Nanobody changes against a peptidyl-prolyl cis-trans isomerase

Target isomerase: MGKKEYMQANKDWLAEKAKEEGVQALPKGIYYKVLASGANDGKHPTPRSIVTAHYTGWTINGKKFDSSRGGAPAAFRLSDLIEGWIIAMQQMCVGDKWEIYLPAEMGYGKFSQPGIPGGSTLIFEIELLGIA

Starting nanobody binder (both chains are numbered sequentially): DVQLQESGGGSVQAGGSLTLSCTASGLPNGIGLMGWYRQAPGKERELIATILTDGTTNYKDSVQGRFIITRDNTGDNTKSTVTLQMNRLKPEDTAVYYCNTYSYPSKIETWGQGTRVTVSS

Folding the sequences together gives this model.
């Protein structure tokens, strides 16, 4: 598959995902589906927050490129993360488990990474375990 | 700060085996993707094997079937140990081998100091 065809397939996949039941929109073309709800207490990370989470990431072809599962939860300062995570996690509460769908611009853009071809839509499952 | 310490390098005759080890420590957060790179004299550093926290592996074609990467996230989750079993070694496997870790959400990358492997014909 050529680069342009791959990029269009990723955009088309996201457009179809956006139409699925339970899938909701966030700014900048991000979408999400709630897999489990936690505290629902109105307490959300801010860009200055340090969060703990488990996550797994895939490309649209189902290939896993990263995961914290099998080890300790990851700890992150929110402002250090890719933009799609920054936007999405500010809407989550502790105990939430979301599947988020990021257009390439909210992840790694047009540049390829190991296991992530340039222009990839990213799927992440994120379980927010704590806000410090 | 994350610290990566490689060990197990050395000299071996062609056809022999070596086991490299890399221990990642000093993490307040979990360790994501870990891998081995190598750099032969006068060559660019190349990625040869990766392993995710859940054990999912990937290998460069030139080492597929000869090298085996494994990972142990035992006990306290502030440590991970990755092992590279290198079998049927060839002179072209001579290089400095580097352990590396990378977290895709944060784009943080850490490198070890490297361990030298020499394969004699």
């Amino acid at each position: 598959m050529g680069k342009k065809e791959y990029m269009q397939a990723n955009k088309d996949w996201l457009a179809e995902k956006a139409k699925e039941e339970g899938v909701q929109a966030l700014p900048k073309g991000i979408y999400y589906k709630v897999l489990a709800s936690g505290a629902n207490d109105g307490k959300h990370p801010t860009p200055r927050s340090i969060v703990t989470a488990h996550y797994t990431g895939w490309t649209i072809n189902g290939k896993k490129f990263d995961s914290s599962r099998g080890g300790a939860p990851a700890a992150f300062r929110l402002s250090d993360l890719i933009e799609g995570w920054i936007i999405a996690m500010q809407q989550m509460c502790v105990g939430d488990k979301w599947e988020i769908y990021l257009p390439a611009e909210m992840g790694y853009g047009k540049f390829s990474q190991p296991g992530i071809p340039g222009g990839s839509t990213l799927i992440f499952e994120i379980e927010l375990l704590g806000i410090a | 700060d994350v610290q990566l310490q490689e060990s197990g390098g050395g000299s071996v005759q062609a056809g022999g085996s070596l086991t490299l080890s890399c221990t990642a420590s000093g993490l307040p957060n979990g360790i994501g993707l870990m891998g081995w790179y190598r750099q032969a004299p006068g060559k660019e550093r190349e990625l040869i094997a990766t392993i995710l926290t859940d054990g999912t592996t990937n290998y460069k074609d030139s080492v597929q079937g000869r090298f085996i990467i494994t990972r142990d996230n035992t006990g306290d989750n502030t440590k991970s140990t990755v092992t590279l079993q290198m079998n049927r070694l060839k002179p072209e496997d001579t290089a400095v081998y580097y352990c590396n870790t990378y977290s895709y959400p944060s784009k943080i990358e850490t490198w070890g100091q490297g361990t030298r492997v020499t394969v004699s014909s």

All structures and effects on binding here are computed estimates, not measurements.

Q: The binder's CDR2 D54 salt-bridges to target K64 and shares a backbone hydrogen bond with target R69. Its T56 grazes target K64, and its CDR3 S103 grazes target Y55, D66 and F76. Would a D54S, T56F, S103L variant bind better or worse?

A: Worse, by prediction, so the starting design remains the parent. No reliable pose emerges. Losing the salt bridge may contribute, but the changes cannot be separated.

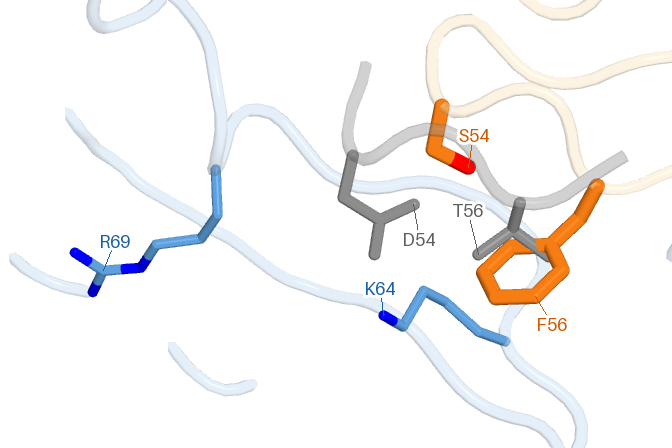
D54S and T56F near target K64 and R69, with old side chains gray, new ones orange and target residues blue. The close-ups each come from a single predicted structure, whose polar contacts are dashed; some don't hold up in repeat predictions, and the text doesn't count them.

Q: The binder's CDR3 I108 has no lasting target contact. What would you expect from I108L?

A: Expect roughly unchanged binding. Leucine, similarly hydrophobic, also stays clear of the target.

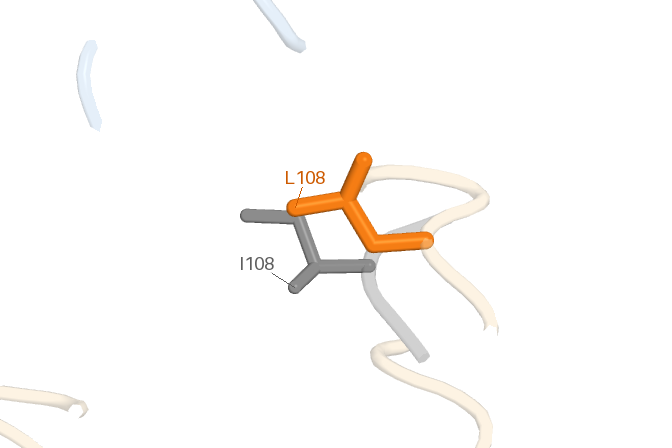
I108L, with no target residue close enough to draw.

Q: Binder L52 rests against target K64, F65 and D66. In CDR3, Y104 lies against target F65, D66, Y108, Q113 and I116, with hydrogen bonds to target D66, Y108 and P114. Binder P105 meets target Y55, F76 and W85 and bonds to the target's I82 backbone. Do L52Y, Y104R and P105A together favour binding?

A: They strongly disfavour predicted binding, and the binder cannot be placed reliably. Adding charge and removing proline's ring probably suit this aromatic pocket poorly, though no change is isolated.

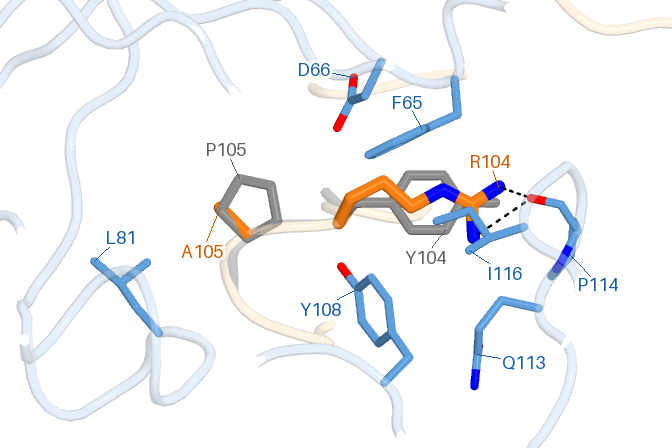
Y104R and P105A among target F65, D66, L81, Y108, Q113, P114 and I116.

Q: The binder's CDR1 G30 shares a backbone hydrogen bond with target P73. Does G30Y make the binder stickier?

A: Yes, stickier in the model, and this becomes the parent. Tyrosine lies against target Y55, S68, A74 and F76 and hydrogen-bonds to Y55, D66 and the S67 backbone. The gain could come from these contacts or from replacing a flexible glycine.

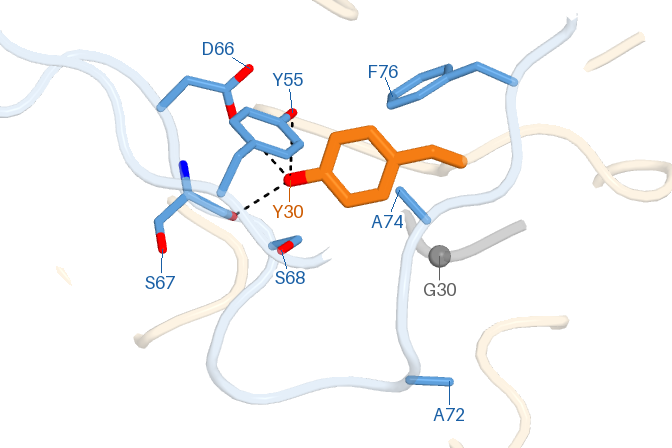
G30Y beside target Y55, D66, S67, S68, A72, A74 and F76.

Q: The binder's CDR3 S106 now only brushes target D80 and L81. Does S106F raise, lower or preserve binding?

A: It lowers predicted binding. Phenylalanine reaches target F76, D80 and L81, and its backbone bonds to target Y108. Binder Y104 gains target Q113, but binder K107 leaves target Y108, suggesting that the bulk shifts the loop.

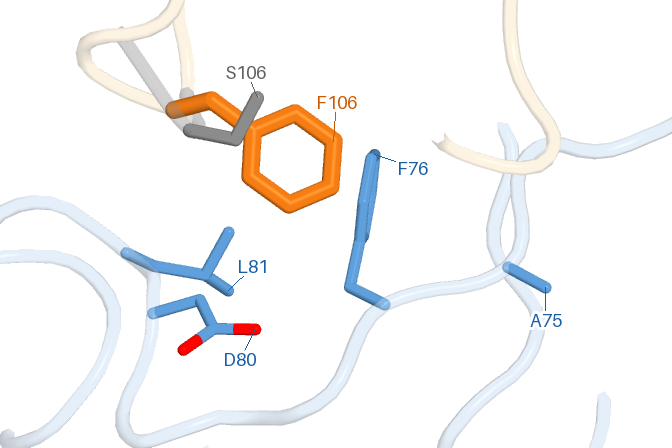
S106F beside target A75, F76, D80 and L81.

Q: The binder's CDR3 E109 holds no stable target contact. What is the effect of E109D?

A: Negative, as computed. Aspartate makes no contact either, but others rearrange: binder L47, Y102 and S103 gain contacts, while binder Y102 loses its hydrogen bond to target Q113 and binder K107 leaves target Y108. The effect is probably indirect.

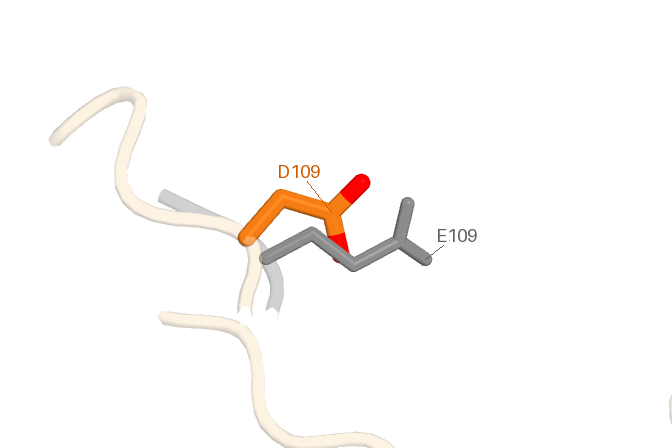
E109D, with no target residue within drawing range.

Q: Binder S106 still sits lightly against target D80 and L81. Would S106K bind better or worse than the parent?

A: Worse, the prediction says. Lysine lies on target F76 with no salt bridge to D80. Its backbone bonds to target Y108, while binder Y104 loses that bond and gains other contacts. As with phenylalanine, a larger side chain seems to disturb the loop.

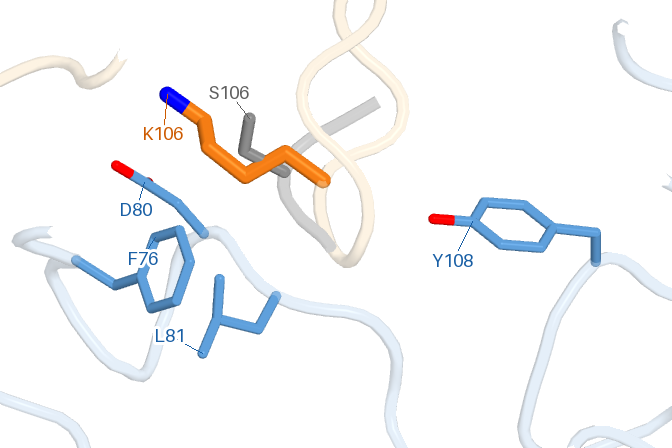
S106K near target F76, D80, L81 and Y108.

Q: Binder Y30 contacts target Y55, S68, A74 and F76, with hydrogen bonds to Y55, D66 and S67. What would you expect from Y30F?

A: Expect about the same binding. The ring keeps its packing and the hydrogen bonds vanish, so the hydroxyl appears dispensable.

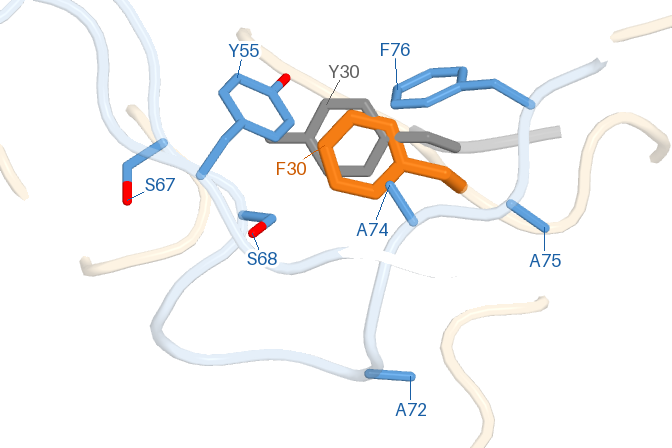
Y30F beside target Y55, S67, S68, A72, A74, A75 and F76.

Q: The binder's CDR2 N58 grazes target K63, its S106 grazes target D80 and L81, and its E109 has no regular partner. Do N58D, S106F and E109D together favour binding?

A: They heavily disfavour it in the model, leaving no trustworthy pose. S106F and E109D each hurt alone and may compound; the share of N58D is unknown.

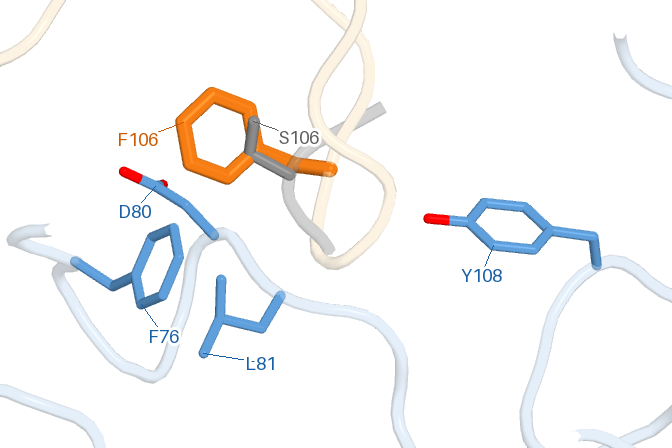
S106F near target F76, D80, L81 and Y108.

Q: The binder's CDR1 N29 just reaches target A75. Does N29Y make the binder stickier?

A: No, it is predicted to be about equally sticky. Tyrosine finds no lasting partner, and the original contact probably matters little.

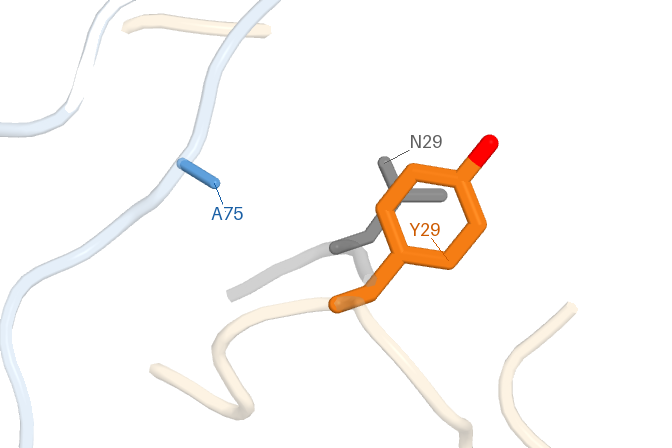
N29Y near target A75.

Q: The binder's CDR2 T53 hydrogen-bonds to the target's S67 backbone and rests on target S68 and G70. Does T53N raise, lower or preserve binding?

A: It preserves predicted binding. Asparagine loses the packing but keeps the hydrogen bond, which may be the more useful interaction.

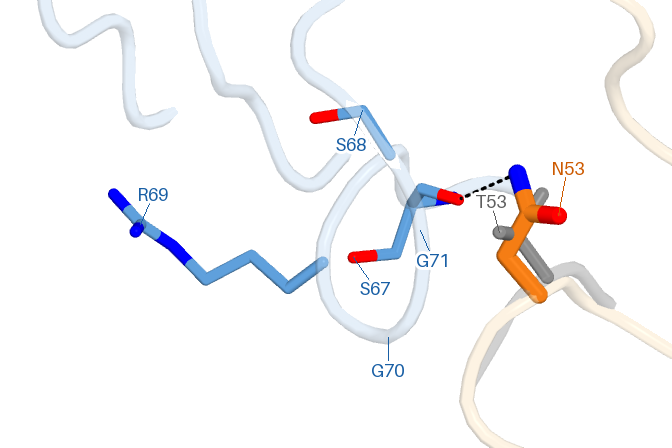
T53N beside target S67, S68, R69, G70 and G71.

Q: Binder Y30 still has its ring against target Y55, S68, A74 and F76, along with its hydrogen bonds. What is the effect of Y30L?

A: Neutral, by prediction. Leucine keeps none of those contacts steadily, so the earlier gain may owe more to replacing glycine and restraining CDR1 than to the ring.

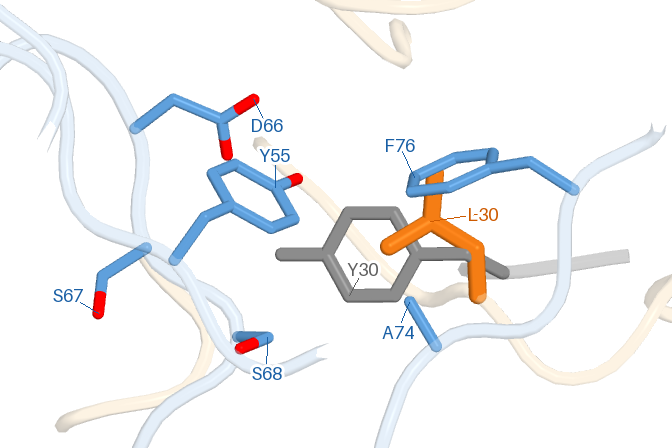
Y30L near target Y55, D66, S67, S68, A74 and F76.

Q: Binder I108 remains without a stable partner on the target. Would I108K bind better or worse than the parent?

A: Better, as modelled, and it becomes the parent. Lysine makes no lasting contact either, so contacts do not explain the gain. A charged side chain may simply suit an exposed position.

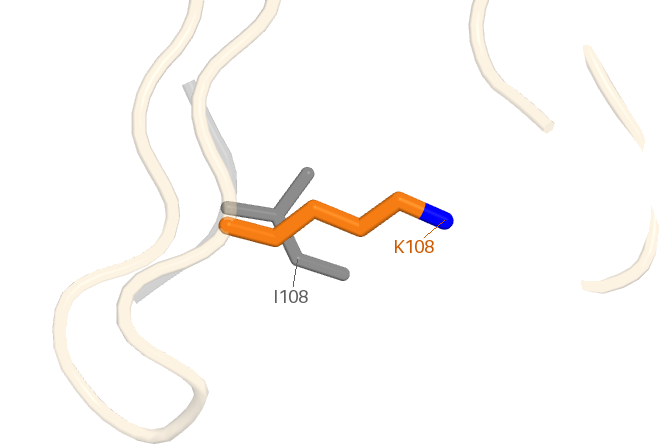
I108K, with no target residue near enough to show.

Q: The binder's CDR1 L33 and CDR3 E109 lack steady contacts. Its Y104 lies against target F65, D66, Y108 and I116, with hydrogen bonds to target Y108 and P114. What would you expect from L33A, Y104A and E109D?

A: Expect stronger binding, probably; all three pass into the parent. Binder A33 brushes target D66, and binder D109 stays clear. Binder A104 meets target F65, D66 and F124, and its backbone bonds to target D66 and Y108. Binder L47, S103 and P105 gain contacts, while its D54, Y102 and K107 each lose some. Smaller side chains may let CDR3 settle differently, but none can take sole credit, and E109D alone was unfavourable.

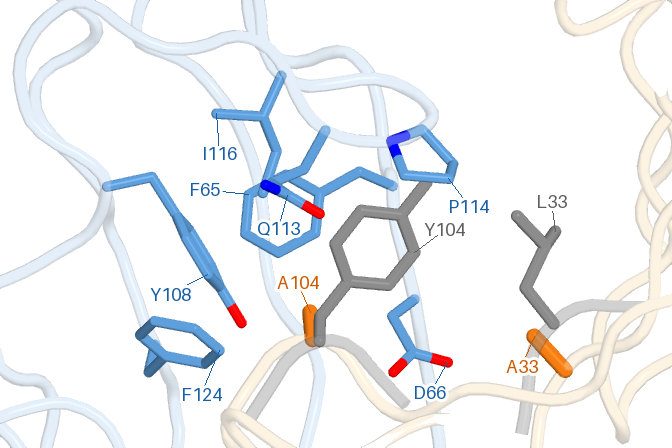
Y104A and L33A with target F65, D66, Y108, Q113, P114, I116 and F124.

Q: Binder Y30 now hydrogen-bonds to target Y55 and touches target S68, P73 and A74. Binder A33 brushes target D66, and binder S103 rests on target F76. Do Y30W, A33S and S103Q together favour binding?

A: They favour predicted binding and are carried forward. Binder W30 has no steady contact, S33 hydrogen-bonds to target D66, and Q103 stays on target F76. CDR2 gains contacts with target K63, R69 and G70, while those with target A72 and F124 disappear. A hydroxyl suits the aspartate, though its contribution is not isolated.

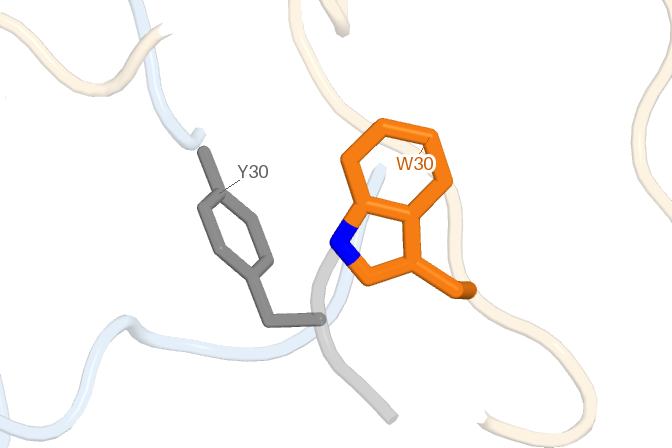
Y30W, with the old binder laid onto the new pose and no target residue close enough to draw.

Q: Binder W30 has no regular partner. In CDR3, Y102 hydrogen-bonds to the target's F65 backbone and lies against target D66 and P114, while Q103 rests on target F76. Do W30L, Y102E and Q103N make the binder stickier?

A: No, much less sticky by prediction. Binder L30 grazes target A75, N103 adds a hydrogen bond to target Y55, and E102 keeps only target P114. Binder N58 loses its bond to target K64, and the contacts of binder N29 and T53 shift. Placing glutamate near the acidic target D66 is a plausible cause, untested alone.

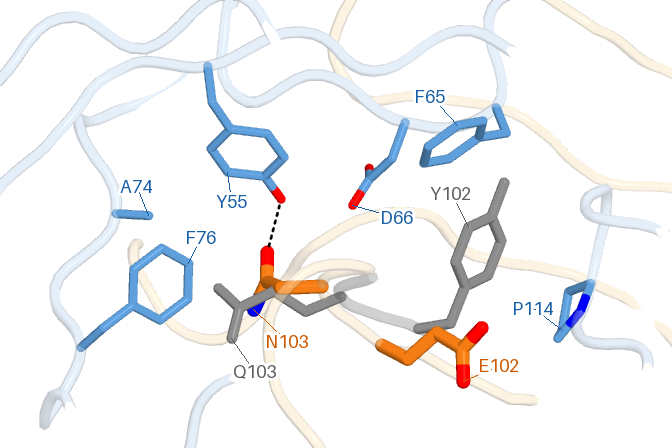
Q103N and Y102E among target Y55, F65, D66, A74, F76 and P114.

The best design overall carries G30W, L33S, S103Q, Y104A, I108K and E109D. It is predicted to bind far better than the start, with a confidently modelled interface.

Final binder: DVQLQESGGGSVQAGGSLTLSCTASGLPNWIGSMGWYRQAPGKERELIATILTDGTTNYKDSVQGRFIITRDNTGDNTKSTVTLQMNRLKPEDTAVYYCNTYQAPSKKDTWGQGTRVTVSS

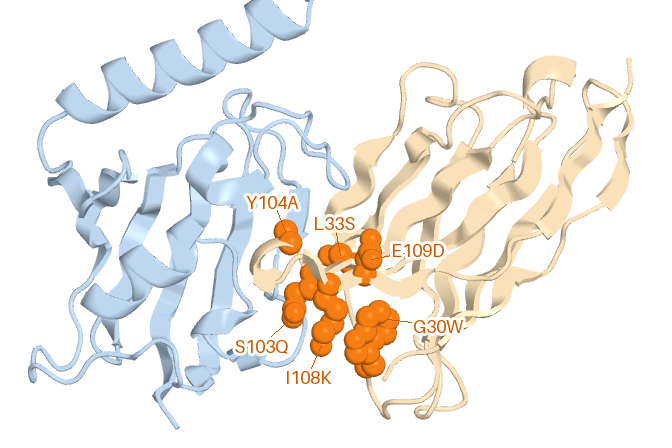
The final complex, with the target pale blue, the binder pale orange and side chains that differ from the start as orange spheres.

The predictions favour a binder that sets P105 against target Y55, F76 and W85, with its backbone bonded to target I82. Small residues suit its neighbours: alanine at binder 104, whose backbone bonds to target D66 and Y108, and serine at 106. Binder Q103 covers target F76, and binder K107 lies along target I82 and Y108.

Along the target's K63 to G70 stretch, the favoured design has hydrophobic L52, a hydrogen-bonding residue at 53, acidic D54 facing target K64, and N58 bonded to that lysine's backbone. Binder S33 and Y102 flank target D66, and binder Y102 and framework L47 meet target P114. Without needing direct contact, binder position 30 does better with a sizeable residue than with glycine, and 108 does better with lysine.

The predictions argue against bulk at binder 106 and against E109D alone. Less certainly, since these come from combined changes, they discourage removing binder D54 or P105 and placing glutamate at 102 or arginine at 104.